Designing a minibinder against a DUF5678 domain-containing protein

The target was a DUF5678 domain-containing protein from a Nitrososphaerota archaeon, possibly a single domain of it.

Target sequence: MATIAIKNVDERLHRQIKALASLRGKKMGEVVNEALRLWILLTAKGASMDDWMKLEEEARNDNAVYSREESTLRASHPGEYVALANGRLLGTYDTAKKAYAEVLNAGARHGIVTRIEEKQTKVIDLGWSVMEQLSQ

Starting binder sequence: QSELSRALRIGISIFKLMAKEEEDEDDKELAEFFLEEAEKKLNKGDEVKAFSLLQQVGRTLDR

Modelled complex:
């Protein structure tokens, strides 16, 4: 029966990817998506390659906007969800579903929806500062 | 069904296993939401949007 072990293969692959990520000091999501991207590049054909390259370009542009805006968003909108697409900040929203709806309305191949990191509590910051002083 | 569609479904399966292990409930919920959307896009043959959503899953689980 060719399909009996499909779930077991996925679990084995998951464990192998976890071991590889740990060995290379990479994050799991990064490793999985790098593997998929490599597979896409190896199996995509002529006309569809244009769509994949456009996805890559949109992702670079959206990530660049996120990197530039992240600190401002964390200061102004902690705990909210940001939506980015088409190389633009679309807005901040109180739920992930609202943010995703705006990405869909943008009509782009790529978008970013993520929760904006909340500001750390003073307890953590003060403890870290004390540890730095003691370790000098 | 293309080899690419198969690869994307394997990626979805792997990410589902990762999401089950996620300890942050907000990140887990968001990742599971994107996985559901990715599977819907893949079922419609939209492999480009499906992979775009998997990039979101990876970003969420890597936080």
């Amino acid at each position: 029966m060719a399909t009996i072990a499909i779930k077991n293969v996925d679990e084995r692959l998951h464990r192998q990817i976890k071991a590889l990520a740990s060995l290379r000091g990479k994050k799991m999501g990064e490793v999985v998506n790098e593997a998929l991207r490599l597979w896409i590049l190896l199996t995509a054909k002529g006309a569809s390659m244009d769509d994949w390259m456009k996805l890559e370009e949109e992702a670079r542009n959206d990530n660049a906007v996120y990197s530039r805006e992240e600190s401002t968003l964390r200061a102004s909108h902690p705990g909210e969800y940001v939506a980015l697409a088409n190389g633009r900040l679309l807005g901040t929203y109180d739920t992930a579903k609202k943010a995703y709806a705006e990405v869909l309305n943008a009509g782009a191949r790529h978008g970013i929806v993520t929760r904006i990191e909340e500001k750390q509590t003073k307890v953590i910051d003060l403890g870290w500062s004390v540890m730095e002083q003691l370790s000098q | 069904q293309s080899e690419l569609s198969r690869a994307l479904r394997i990626g979805i399966s792997i990410f589902k296993l990762m999401a089950k292990e996620e300890e942050d409930e907000d990140d887990k919920e968001l990742a599971e939401f994107f996985l559901e959307e990715a599977e819907k896009k893949l079922n419609k043959g939209d492999e480009v949007k499906a992979f775009s959503l998997l990039q979101q899953v990876g970003r969420t689980l890597d936080r």

Every structure and binding effect described here was predicted by computation, and none was measured.

Round 1. E3V and S52N were made together, and predicted binding was much weaker, with no reliable placement on the target. Binder Glu3, in helix 1, had only grazed target Trp39, while Ser52, in helix 3, had hydrogen-bonded to the backbone of target Arg109. Asparagine may be too long to make that close bond, although the two swaps could not be judged separately.

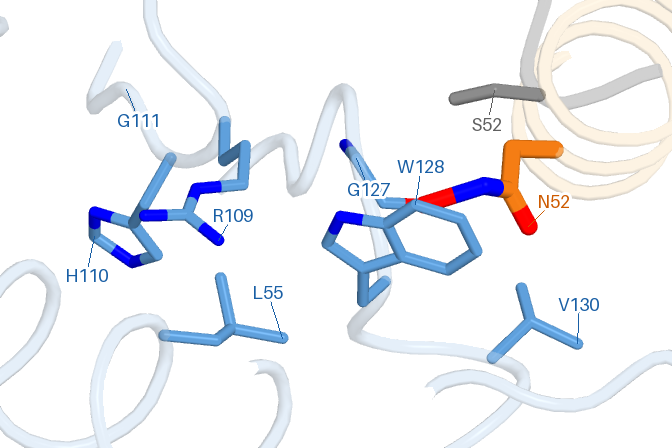
S52N is shown near target Arg109, His110 and Gly111, with the old side chain gray, the new one orange and target residues blue. Here and below, any dashes link polar atoms that lie close in one sampled model; the description keeps to bonds found in a majority of the models.

Round 2. The pair L54F and G58E, both in helix 3, ranked far worse and left the binding geometry uncertain. The backbone of binder Leu54 had hydrogen-bonded to target Asn33, and Gly58 had lain lightly against target Gly29 and Asn33. A backbone so near the target leaves little room, so either larger side chain could have caused crowding.

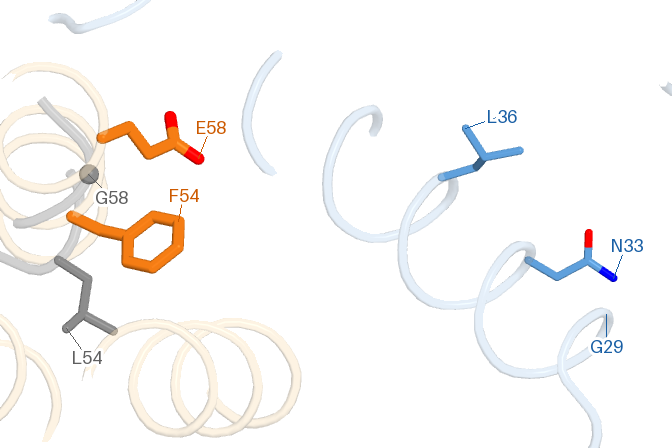
L54F and G58E are shown with target Gly29, Asn33 and Leu36.

Round 3. With D24L and R63E, the design was predicted to bind far worse, and no dependable complex emerged. Binder Asp24, in a loop, had formed a salt bridge with target Arg115. The terminal Arg63 had hydrogen-bonded to the backbone of Arg115, despite their like charges, and paired with target Glu117. The swaps removed one charge and reversed the other, plausibly turning the attraction to Glu117 into repulsion.

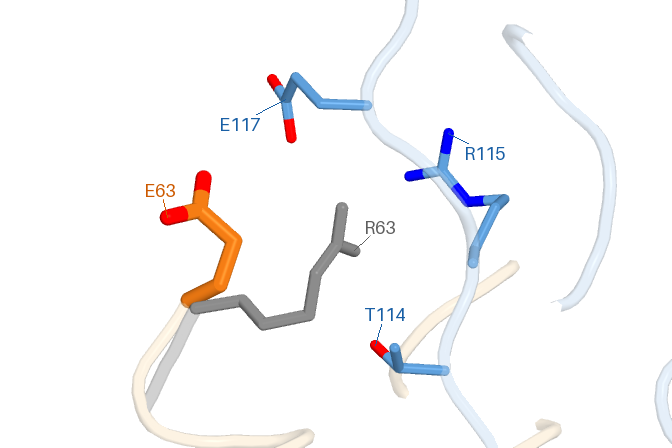
R63E is laid onto the earlier design's pose, beside target Thr114, Arg115 and Glu117.

Round 4. G11M, on its own, was predicted to be very harmful. Binder Gly11, in helix 1, had just brushed target Leu36, and the methionine variant could not be docked with confidence. Glycine's lack of a side chain probably let the helix approach closely. A position with little contact can still be one that has to stay small.

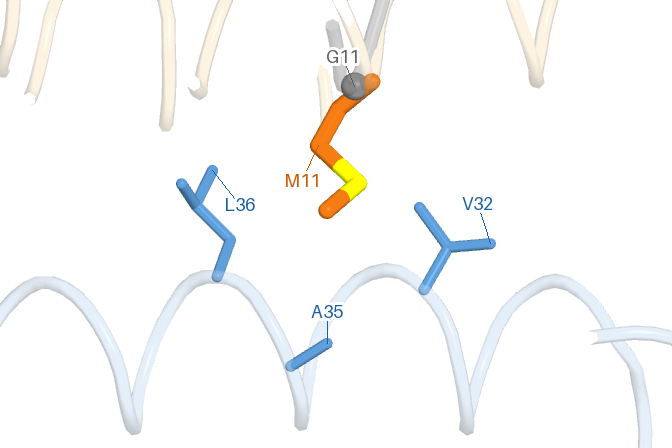
G11M is shown with target Val32, Ala35 and Leu36.

Round 5. The single swap Q56I ranked far worse, and the model did not settle on a trustworthy arrangement. In helix 3, binder Gln56 had rested on target Ile112 and hydrogen-bonded to the backbone of Val113. Isoleucine offers a greasy surface but no side-chain hydrogen bond, which suggested that this stretch of target backbone needed a polar partner.

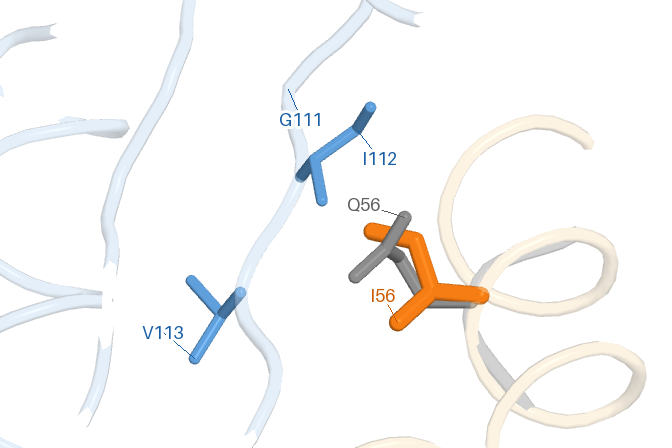
Q56I is laid onto the earlier design's pose, next to target Gly111, Ile112 and Val113.

Round 6. E47N and R59L, both in helix 3, made predicted binding much weaker and the binder's position unclear. Binder Glu47 had leaned on target Trp52, and Arg59 had lain across target Ile112 while hydrogen-bonding to Asn63. Leucine cannot match arginine's reach or its polar tip, but the shortening of Glu47 may also have contributed. The starting design was still the parent sequence.

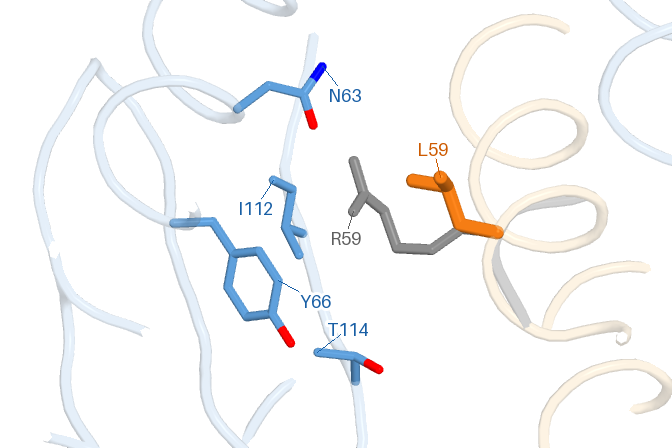
R59L is laid onto the earlier design's pose, among target Asn63, Tyr66, Ile112 and Thr114.

Round 7. F34H with K49M was predicted to bind better, and both swaps entered the parent sequence. In helix 2, binder Phe34 had touched target Tyr100 and Val113, whereas histidine kept only Val113. In helix 3, Lys49 had skimmed target Ala108 and Arg109, and methionine now packed against Arg109. Binder Gln56 moved its hydrogen bond from the Val113 backbone to target His110, and Glu3 settled onto target Trp39. Removing a positive charge beside an arginine may have helped, though neither swap was tested alone.

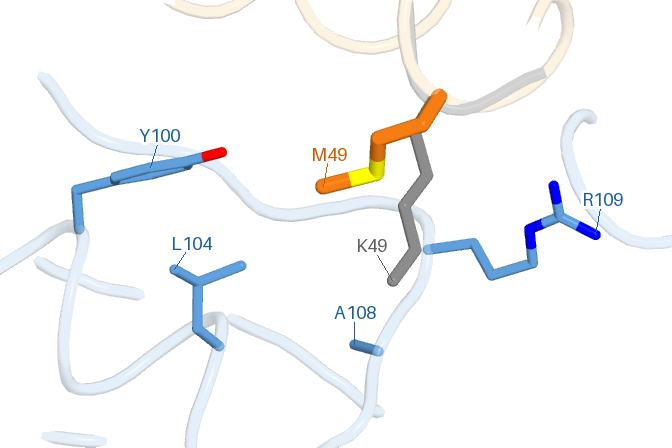
K49M is shown with target Tyr100, Leu104, Ala108 and Arg109.

Round 8. The combination of E3K and R59N ranked worse than the new parent sequence. Binder Lys3 lay on target Trp39 as glutamate had. Asn59, however, gave up arginine's contacts with target Asn63 and Ile112 and touched Ile124 instead. Nearby, binder Gln56 lost its hold on target His110 and Ile112, and binder Asp24 and Asp27 came near the like-charged target Glu117. As in round 6, a shorter residue at position 59 may have loosened this region, but it again came with a second swap.

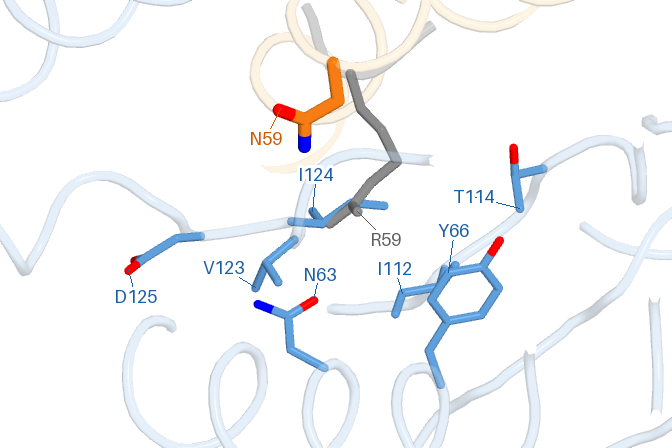
R59N is shown with target residues including Asn63, Ile112 and Ile124.

Round 9. Predicted binding was weaker with F33I. In helix 2, binder Phe33 had covered target Lys97 and Tyr100, and isoleucine kept both while also touching Ala96. Binder Leu30 shifted from target Tyr81 toward Ala96 and Val113, and Glu47 left target Trp52. The contacts gave no clear cause, though a flat ring may fit this surface better than a branched side chain.

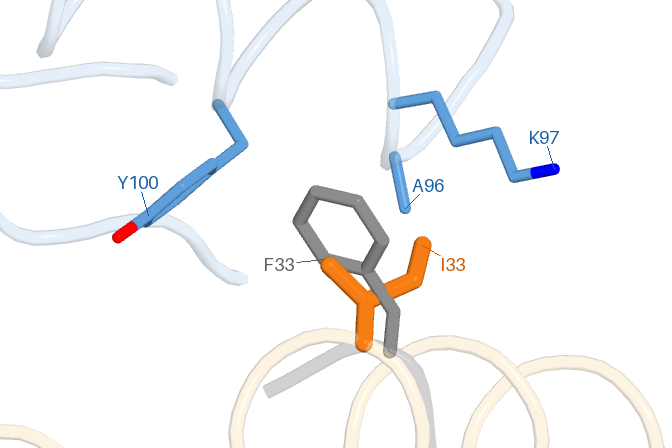
F33I is shown against target Ala96, Lys97 and Tyr100.

Round 10. E37K and D62N together were predicted to be very harmful. Binder Lys37, in helix 2, still rested on target Tyr100. At the end of helix 3, Asn62 kept aspartate's hydrogen bonds to the backbone of target Gly29 and Glu30, but its own backbone no longer bonded to target Lys27. These modest changes hardly explained so large a drop. Charge may have mattered, since Asp62 had sat at the start of a target helix, where exposed backbone amides favor a negative group, and Glu37 had been in the neighborhood of target Lys97.

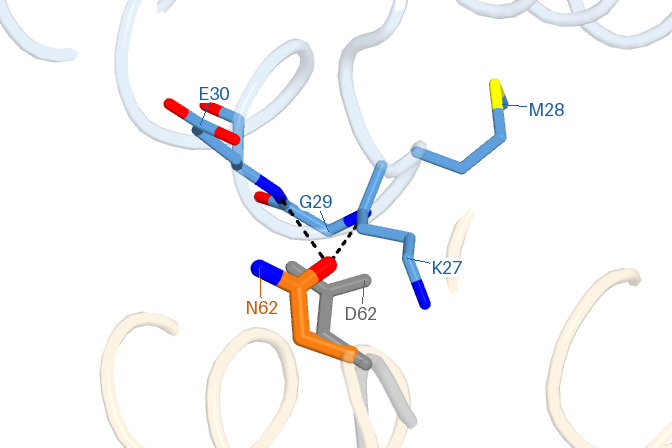
D62N is shown with target Lys27, Met28, Gly29 and Glu30.

Round 11. The charge reversal E21K was predicted to be harmless, ranking about level with the parent sequence, and was not kept. Binder Glu21, in helix 1, had formed a salt bridge with target Lys18, while lysine merely brushed target His14. The bridges from binder Asp24 and Asp27 to target Arg115 disappeared too. These ion pairs apparently added little, as is common where water competes for the charges.

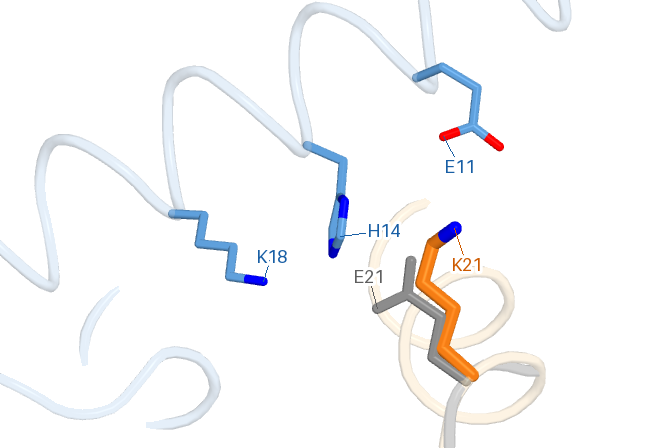
E21K is shown with target Glu11, His14 and Lys18.

Round 12. V48I made predicted binding stronger and was carried forward. In helix 3, binder Val48 had nestled against target Trp52, Leu55 and Arg109. Isoleucine retained all of these and also reached target Asp51. Its extra carbon probably filled spare room while preserving valine's branched shape, and no other swap shared the credit.

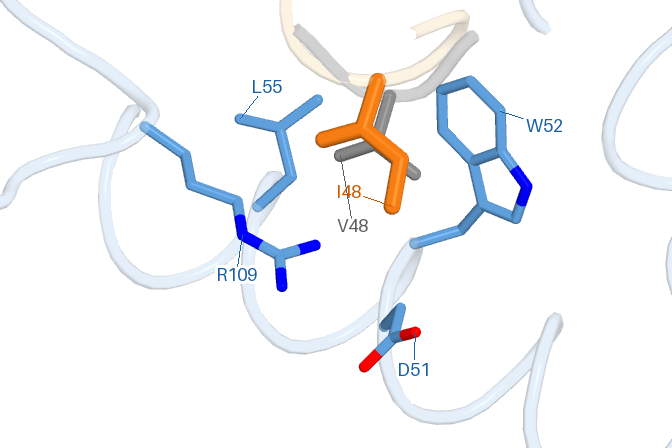
V48I is shown among target Asp51, Trp52, Leu55 and Arg109.

Round 13. I10N combined with Q56M was predicted to bind far worse. Binder Ile10, in helix 1, had made slight contact with target Asp10 and Leu13, and asparagine made no lasting contact. Binder Gln56 had hydrogen-bonded to target His110 and the Gly111 backbone while lying on Ile112, but methionine only touched Gly111. Binder Arg63 also lost a hydrogen bond to target Thr114. The result agreed with round 5 in suggesting that position 56 needed a polar tip, although I10N may have added to the loss.

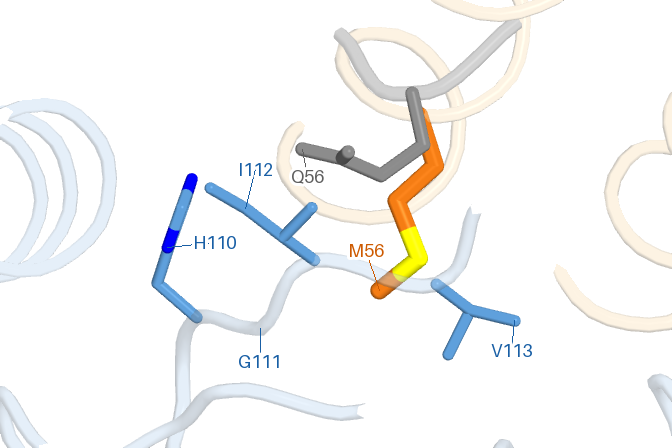
Q56M is shown with target His110, Gly111, Ile112 and Val113.

Round 14. S52D ranked far worse. Binder Ser52 had touched target Leu55 and hydrogen-bonded to the Arg109 backbone. Aspartate still touched Leu55 but bonded to target His110 instead, and binder Phe51 and Glu47 lost contact with target Asn33 and Trp52, respectively. Together with the asparagine of round 1, this suggested that the site suited a small hydroxyl and accommodated larger polar groups poorly.

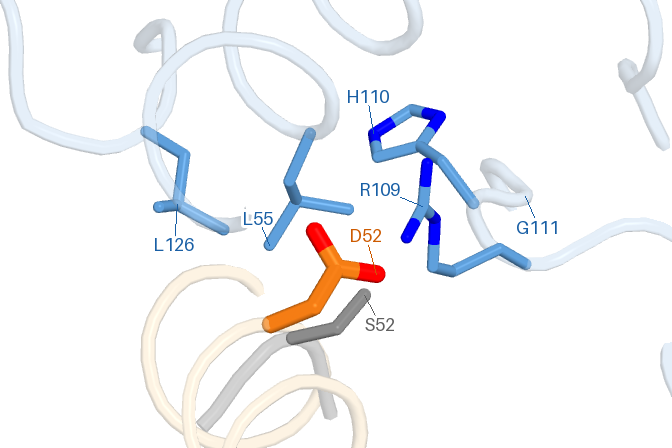
S52D is shown with target residues including Leu55, Arg109 and His110.

Round 15. I10R was paired with H34F, and predicted binding was weaker. Binder Arg10 gained a salt bridge to target Asp10 and packed against Leu13. The restored Phe34 regained target Tyr100, while binder Gln56 switched from target His110 back to the Val113 backbone, reversing the shift of round 7. Binder Leu30 and Phe33 lost target Thr114 and Ala96, respectively. Both rounds were consistent with a preference for histidine at position 34, but neither isolated it. The new salt bridge did not secure a better rank.

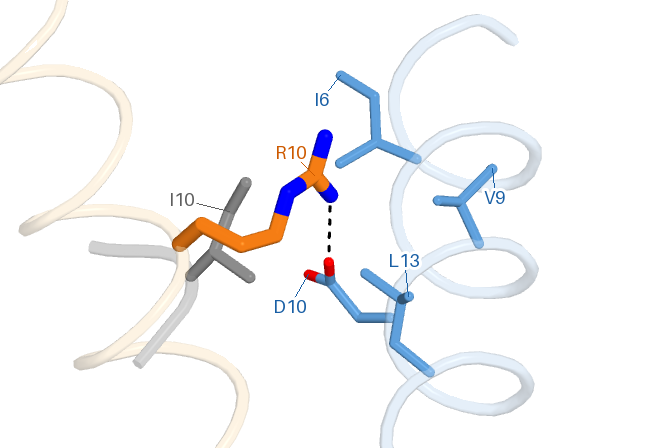
I10R is shown with target Ile6, Val9, Asp10 and Leu13.

Round 16. With I48A, the binder was predicted to bind far worse. Alanine kept only target Trp52, losing isoleucine's contacts with Asp51, Leu55 and Arg109. A new salt bridge from binder Asp46 to Arg109 and new packing of binder Met49 on Leu55 did not compensate. The order at position 48, isoleucine above valine and alanine far below isoleucine, pointed to a hydrophobic pocket that rewarded filling.

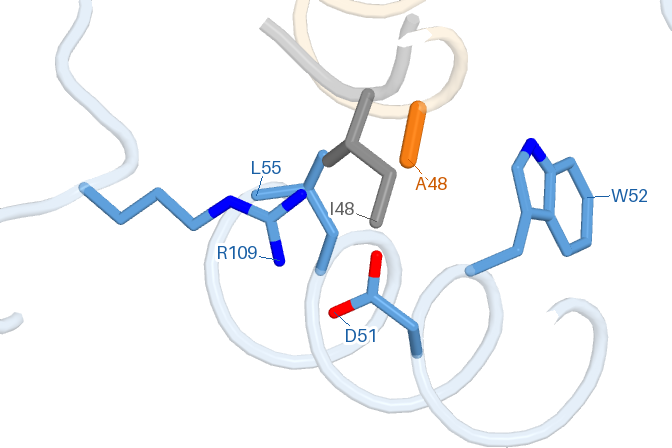
I48A is shown among target Asp51, Trp52, Leu55 and Arg109.

Round 17. L53N and Q55M, both in helix 3, ranked better and joined the parent sequence. Binder Leu53 had simply packed against target Tyr100, and asparagine added a hydrogen bond to it. Binder Gln55 had hovered near target Asn33, Arg37, Leu55, Ala59 and His110, whereas methionine settled on Leu55. Binder His34 also gained a hydrogen bond to the target Val113 backbone, while Asp24 lost its bridge to Arg115. Each swap plausibly matched its neighbor's chemistry, an amide for a tyrosine hydroxyl and a nonpolar chain for a leucine, but their shares of the gain were unknown.

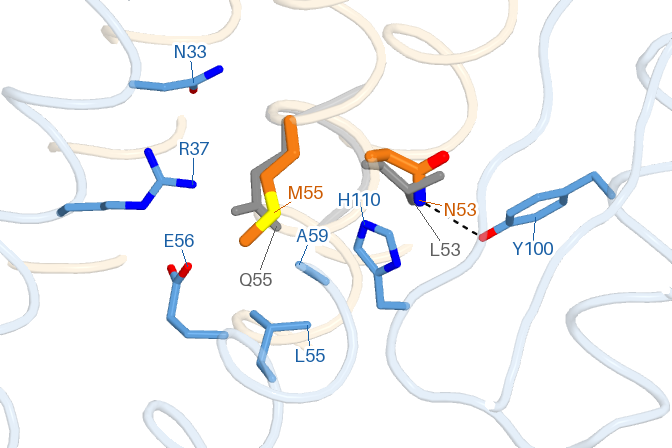
Q55M and L53N are shown with target residues including Asn33, Leu55, His110 and Tyr100.

The design from round 17 was the best overall, carrying F34H, V48I, K49M, L53N and Q55M. It ranked far better than the start, and its interface was predicted with confidence.

Final binder sequence: QSELSRALRIGISIFKLMAKEEEDEDDKELAEFHLEEAEKKLNKGDEIMAFSNLMQVGRTLDR

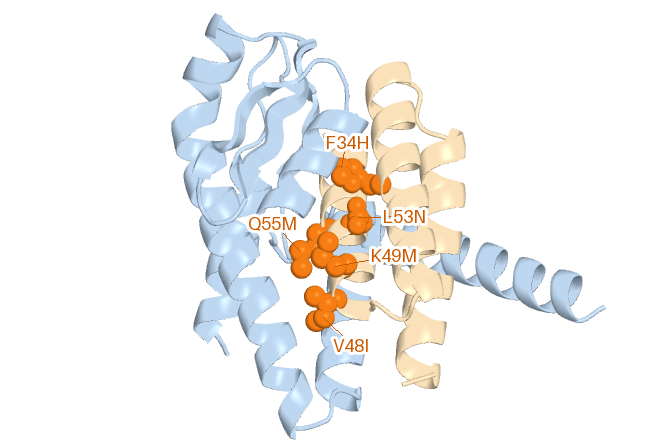
The whole final complex is shown with the target pale blue, the binder pale orange and the side chains that differ from the start as orange spheres.

The predictions favored a binder whose helix 3 combined snug packing with specific hydrogen bonds. The clearest preferences were for isoleucine at binder position 48, against target Asp51, Trp52, Leu55 and Arg109, a small hydroxyl at 52 for the Arg109 backbone, and glutamine at 56 beside target His110. Methionines at 49 and 55 and asparagine at 53 were favored as parts of pairs. On weaker evidence, so was keeping the binder's Arg59, Asp62 and Arg63, which reached target Asn63, Gly29 and Glu117, respectively.

On helix 2, the predictions favored an aromatic ring at 33 over target Lys97 and Tyr100, and probably histidine at 34 beside Val113. On helix 1, they favored glycine over methionine at 11. Binder Leu4, Ile14, Phe15, Met18 and Phe51 supplied further nonpolar packing against the target's helices, but were never varied.

The changes to avoid, by these predictions, were added bulk where the binder lay close (11, 52 and perhaps 54 or 58), a small residue at 48, and a nonpolar one at 56. Salt bridges on helix 1 were a poor guide, since losing the one at position 21 left predicted binding about the same.